# Fitting a nanobody to a MazG domain

The starting design was a nanobody that sat with all three of its binding loops against a helical face of its target, a MazG nucleotide pyrophosphohydrolase domain protein. Every structure and every shift in binding described here came from computation, not experiment.

Target sequence: MTAAPPPATNPSPVTLPPPGQDVSLRNVQDLIRSMFGEKDAARGPEATFLWFTEEVGELAGALRGGPKEELALEFADVLAWLATLANIAGVDLEEAVRAKYGGGCPRCGAAVCVCDPAKKP

Starting nanobody: QVQLVESGGGLVRTGGSLRLSCAASGSIGSKYFAKWYRQAPGLQREWIATISSRGRTLYASSVEGRFTGSRENEETVYLYLNNLEPEDTAVYYCEVELKHTRETYWGQGTQVTVSS

Numbering runs sequentially along each chain, with no antibody scheme applied.

The target offered a nonpolar patch, A47, L50 and W51, beside an acidic cluster, E54, E55, E58 and D77. From the nanobody's CDR1, F33 covered the patch, while K31 formed a salt bridge with target E58. From CDR2, S52, S53 and R54 hydrogen-bonded to target E54, and binder L58 lay on target E46, A47 and L50.

CDR3 supplied most of the charge pairing. Its K99 reached into the acidic cluster, and its E97, R102 and E103 paired with target R43, D40 and K39, respectively. Each trial was compared with the parent, meaning the best design up to that point.

## Trial 1: K99E and E103Y

We begin in CDR3, where K99E and E103Y together lowered predicted affinity. Binder K99 had formed salt bridges with target E55, E58 and D77, so a glutamate there probably met repulsion. Tyrosine at 103 also removed the charge that had paired with target K39. The variant could not be placed reliably, leaving its contacts unknown, and the starting design remained the parent.

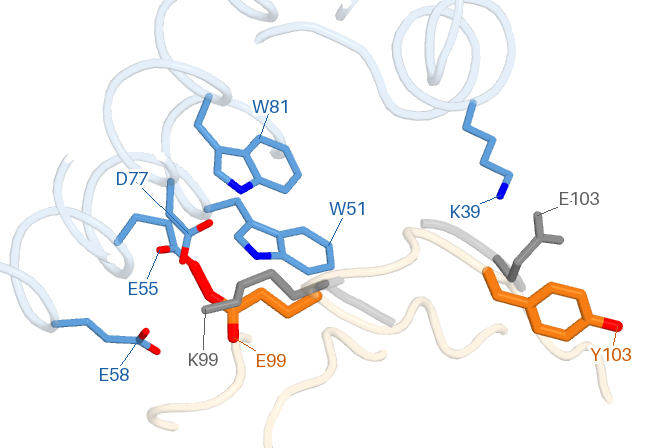
K99E and E103Y near target K39, E55, E58 and D77, with old side chains in gray, new ones in orange and target residues in blue. These views use one predicted model apiece and draw its polar contacts as dashes; some don't hold up in repeat predictions, and the text doesn't count them.

## Trial 2: K31L and K99R

With K31L and K99R, the modelled interaction got weaker. Leucine could not keep binder K31's salt bridge to target E58. Arginine preserved the charge at 99, though its broad, flat tip may have fitted less well against target W51 and E55. No dependable pose emerged, and either change could have been responsible.

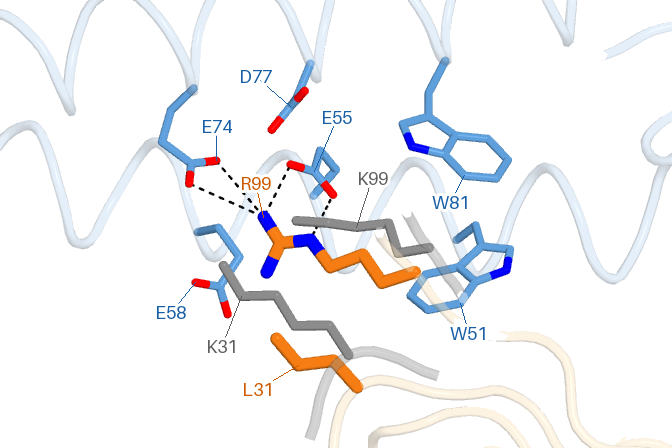
K99R and K31L with target W51, E55, E58 and D77.

## Trial 3: R102Q and E103W

R102Q and E103W sent predicted affinity down sharply. Binder R102 had rested against target F36, K39 and W81, paired with D40 and hydrogen-bonded to T84. Glutamine is shorter and neutral, and probably could not do all of that, while tryptophan at 103 gave up the salt bridge to target K39. Where the variant sat was uncertain.

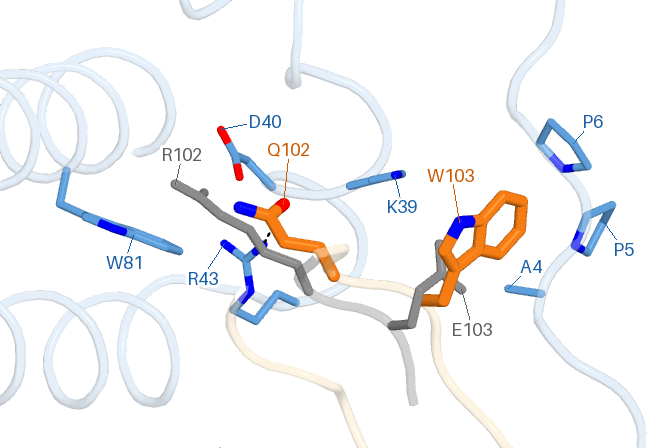
R102Q and E103W beside target K39, D40, R43 and W81.

## Trial 4: S52G and S53R

Over in CDR2, S52G and S53R weakened the modelled interaction. Both serines had offered hydrogen bonds to target E54. Glycine has no side chain to put in their place and may have loosened the loop. Arginine looks attractive beside so many acids, but the added charge was not enough in this pair, which found no convincing pose.

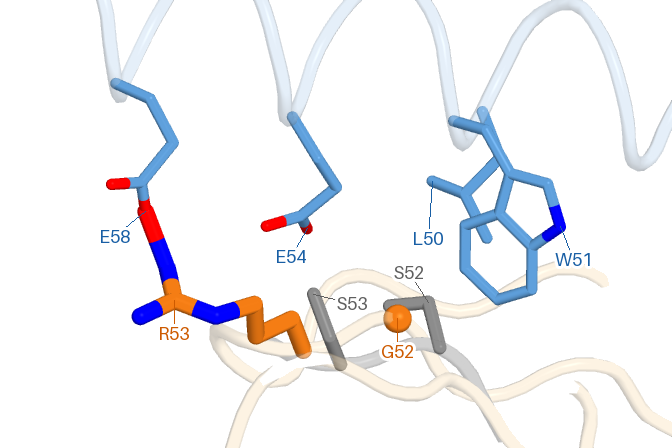
S53R and S52G with target L50, W51, E54 and E58.

## Trial 5: S53V and R102W

Pairing S53V with R102W made the modelled interaction much weaker. Valine lacks the hydroxyl that had bonded to target E54. Tryptophan might seem a natural neighbour for target F36 and W81, but it is rigid and cannot form a salt bridge with D40. With no trustworthy structure for the variant, these explanations remain inferences.

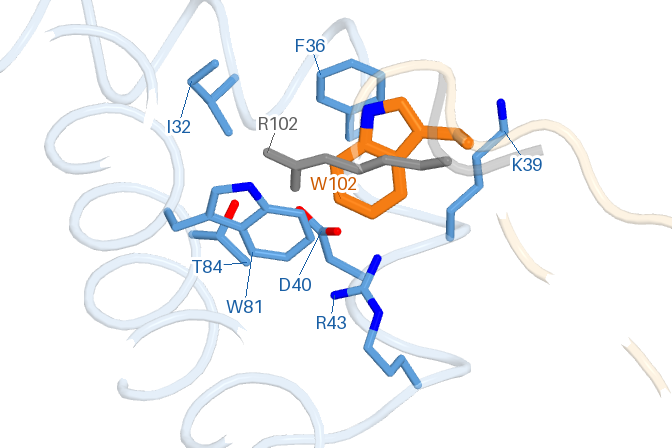
R102W, laid onto the parent's pose, among target F36, D40, W81 and T84.

## Trial 6: Y32I and S52N

After Y32I and S52N, predicted affinity fell steeply. Binder Y32 had only grazed target W51, and asparagine could in principle have kept a hydrogen bond to target E54. The old contacts therefore do not explain so large a loss, and the new ones were unresolved. An altered loop shape is one possibility.

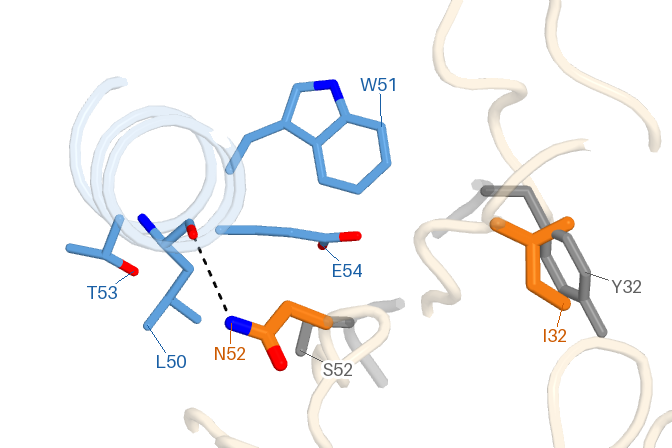
S52N and Y32I near target L50, W51, T53 and E54.

## Trial 7: R56Y and K99H

R56Y came with K99H, and the modelled interaction became far weaker. Binder R56 had made only glancing contact with target L50, T53 and E54, so suspicion falls more on position 99. Histidine is shorter than lysine and mostly uncharged, probably a poor partner for the acidic cluster. The changes were not separated, however, and the pose was unreliable.

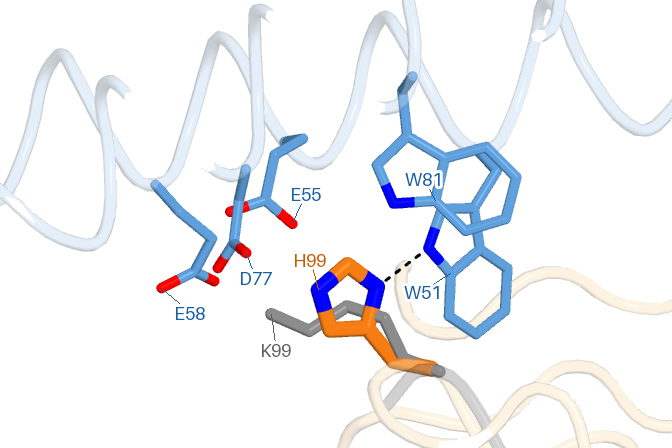
K99H with target W51, E55, E58 and D77.

## Trial 8: K31F and K99D

K31F and K99D produced a large drop in predicted affinity. Both lysines had paired with target E58, and binder K99 with target E55 and D77 as well. Removing both positive charges and adding a negative one probably turned attraction into repulsion, although no clear binding arrangement was available to confirm it.

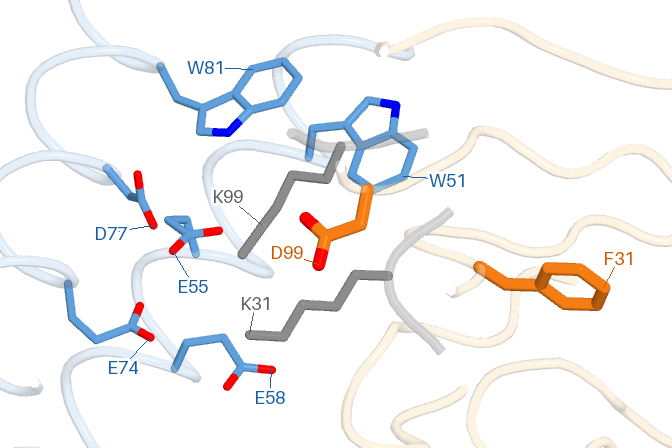
K99D and K31F beside target E55, E58, E74 and D77.

## Trial 9: L58M and E97Q

Under L58M and E97Q, predicted affinity fell. Binder Q97 lay against target W51 and W81, without the former salt bridge to R43. Methionine at 58 only brushed target E54, whereas leucine had covered E46, A47 and L50.

The whole nanobody had shifted. Its F33 slid from target A47 and L50 toward E54, E55 and E58, and its K31 lost the salt bridge to target E58. Moving a nonpolar ring onto acids was plausibly a poor exchange. The starting design was still the parent.

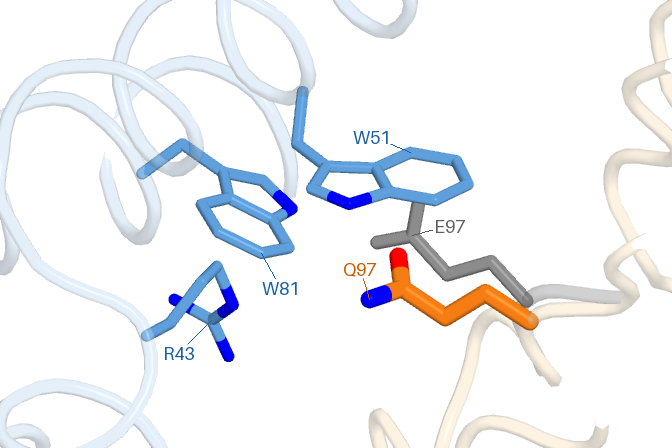
E97Q with target R43, W51 and W81, the parent laid onto the new pose.

## Trial 10: L58E and R102Y

Combining L58E with R102Y greatly weakened the modelled interaction. The first change put a charge where leucine had touched target A47 and L50, close to the acidic E46. The second removed the charge that had paired with target D40. Either could have hurt, and the variant's placement stayed in doubt.

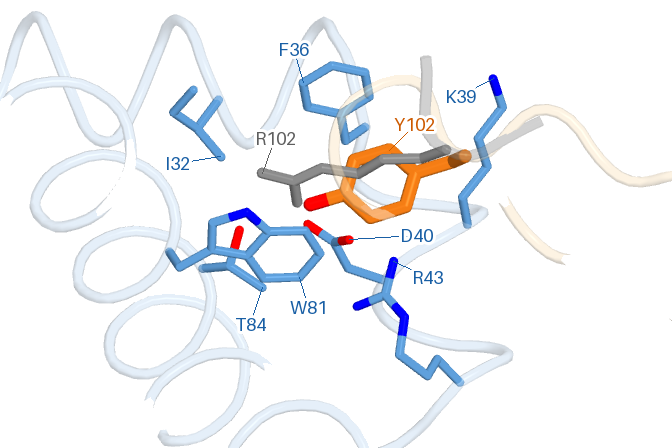
R102Y, overlaid on the parent's pose, with target F36, D40, R43 and W81.

## Trial 11: F33V and T101I

With F33V and T101I, predicted affinity fell a long way. Valine probably covered less of target A47, L50 and W51 than phenylalanine had, and offered no polar group in return. Binder T101 had made a backbone hydrogen bond with target K39, which isoleucine need not have broken. Lacking a credible pose, we cannot tell whether it survived.

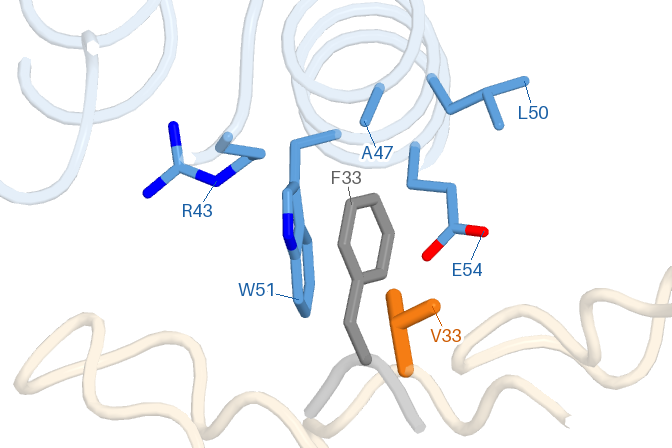
F33V near target A47, L50, W51 and E54.

## Trial 12: S53T and R102K

S53T and R102K, both conservative changes, left the modelled interaction much weaker. Threonine kept a hydroxyl and lysine kept a positive charge, yet no well-defined pose resulted. Charge alone may not suffice at 102: arginine's flat guanidinium can lie against aromatic rings while donating hydrogen bonds in several directions. Threonine's extra methyl group may also have contributed.

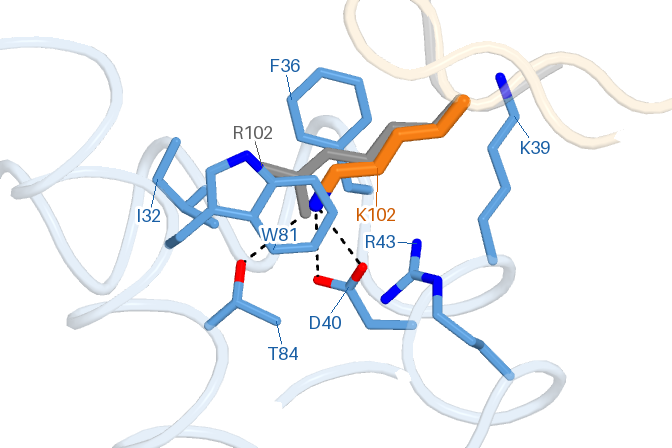
R102K among target F36, D40, W81 and T84.

## Trial 13: S52L and S53Y

With S52L and S53Y, predicted affinity rose. Binder L52 traded serine's hydrogen bond for packing against target E54. Binder Y53 kept the backbone hydrogen bond to that glutamate, spread across target W51, E54 and E58, and hydrogen-bonded to E55. The pair probably helped by covering more surface while still giving the acids a polar partner.

The neighbours adjusted too. Binder R54 gained contact with target G57 and a salt bridge to E58, an acid that binder K99 released. Binder F33 exchanged target A47 for E54, and binder L58 left target E46. This variant became the parent.

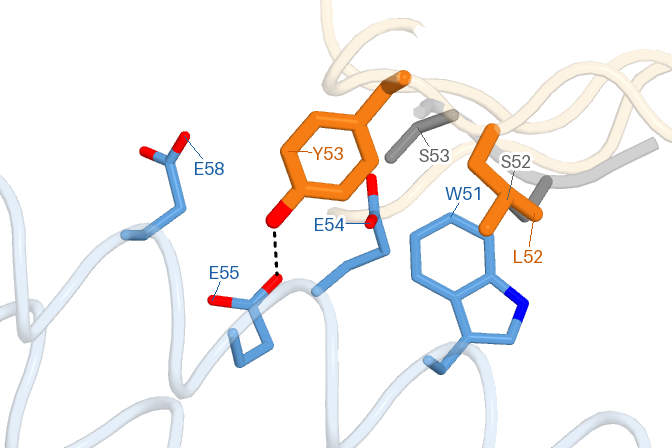
S53Y and S52L with target W51, E54, E55 and E58.

## Trial 14: F33Q and K35R

In CDR1, F33Q and K35R strengthened the modelled interaction. Phenylalanine had leaned on target L50, W51 and E54. Glutamine stayed against W51 and hydrogen-bonded to both it and E54, suggesting that an amide suits this border between nonpolar and acidic surface.

Binder K35 had scarcely reached target A47, and its replacement sat near the like-charged target R43, which offers no obvious benefit. Elsewhere, binder T50 settled against target L50 and binder Y53 against target E55. Binder K31 lost its salt bridge, and binder R54 its packing on target E54 and G57. Neither change was tested alone, and both passed into the new parent.

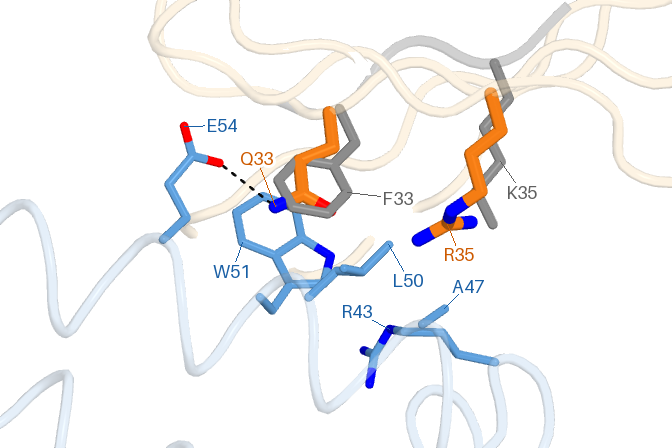
F33Q and K35R beside target R43, A47, W51 and E54.

## Trial 15: R54K and R102V

R54K and R102V cut predicted affinity severely. Lysine might have preserved binder R54's salt bridge with target E58, but valine had neither the length nor the charge to replace arginine among target F36, D40, W81 and T84. That makes position 102 the likelier cause, though the new contacts could not be established. The parent was kept.

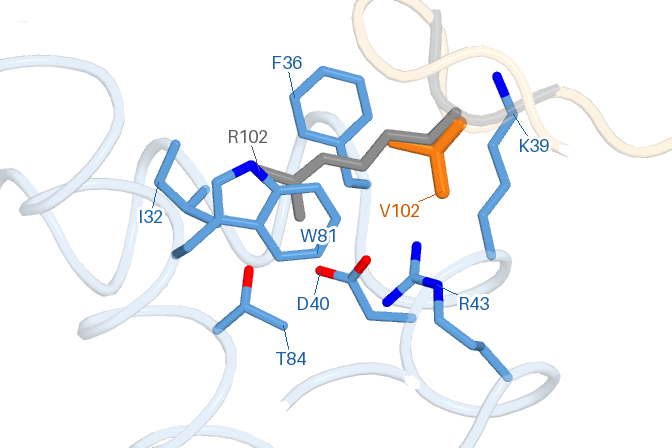
R102V, placed on the parent's pose, with target F36, D40, W81 and T84.

## Trial 16: Y53S and R54L

When Y53S was joined by R54L, the modelled interaction got far weaker. Both positions kept their backbone hydrogen bonds to target E54, and serine regained its side-chain bond there. Gone were tyrosine's broad packing, its bond to target E55, and arginine's salt bridge to target E58. Binder K31 and K99 paired with that acid again, apparently without making up the loss. Neither change was retained.

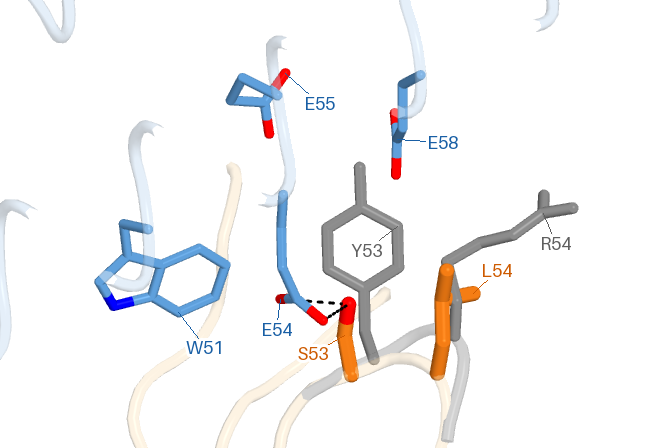
Y53S and R54L near target W51, E54, E55 and E58.

## Trial 17: R54N and L98F

Following R54N and L98F, predicted affinity dropped heavily. Short, neutral asparagine could not reproduce the salt bridge to target E58. Binder L98 had hardly met target W51, so any harm from phenylalanine may have come through crowding or loop shape. The pose was too uncertain to say, and the parent stood.

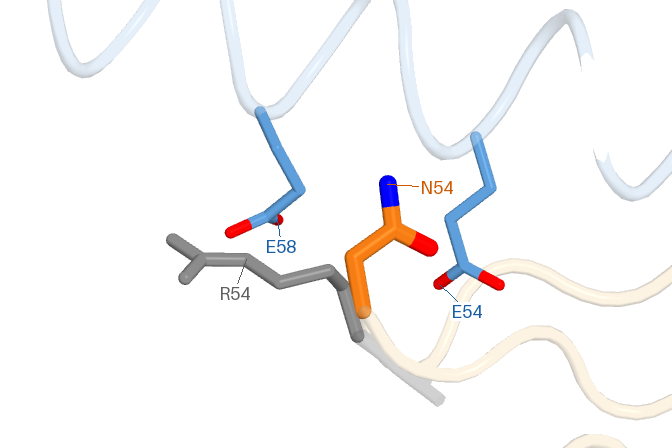
R54N, superimposed on the parent's pose, with target E54 and E58.

## The design carrying F33Q, K35R, S52L and S53Y

The best design overall came from trial 14. Its predicted affinity was far above that of the starting nanobody, although confidence in its modelled interface was only moderate.

Final nanobody: QVQLVESGGGLVRTGGSLRLSCAASGSIGSKYQARWYRQAPGLQREWIATILYRGRTLYASSVEGRFTGSRENEETVYLYLNNLEPEDTAVYYCEVELKHTRETYWGQGTQVTVSS

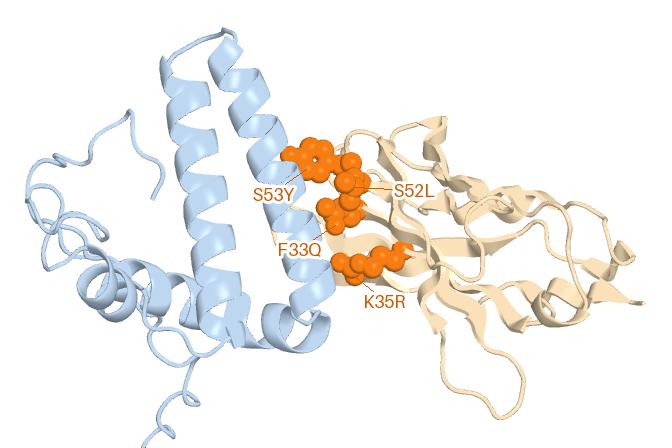
The whole final complex, with the target in pale blue, the binder in pale orange and the side chains changed by F33Q, K35R, S52L and S53Y as orange spheres.

So what does this target want? Changes always came in pairs, so preferences at single positions are inferred. Around target W51, E54, E55 and E58, the predictions favored close packing combined with hydrogen bonding: binder Q33, accompanied by R35, and binder L52 with Y53. Next to them, they favored an arginine at 54 to pair with target E58.

In CDR3, they favored keeping the original charges. Binder K99 served target E55 and D77, while binder E97 and E103 answered target R43 and K39. Binder R102 combined aromatic packing with bonds to target D40 and T84, and every variant that replaced it fared far worse, even the one with lysine.

The predictions argued against acids at binder position 99, a small nonpolar residue at 33, and replacing the leucine at 58 that rested on target L50. Overall, they favored leaving the charged CDR3 anchors in place and building a fuller fit through CDR1 and CDR2.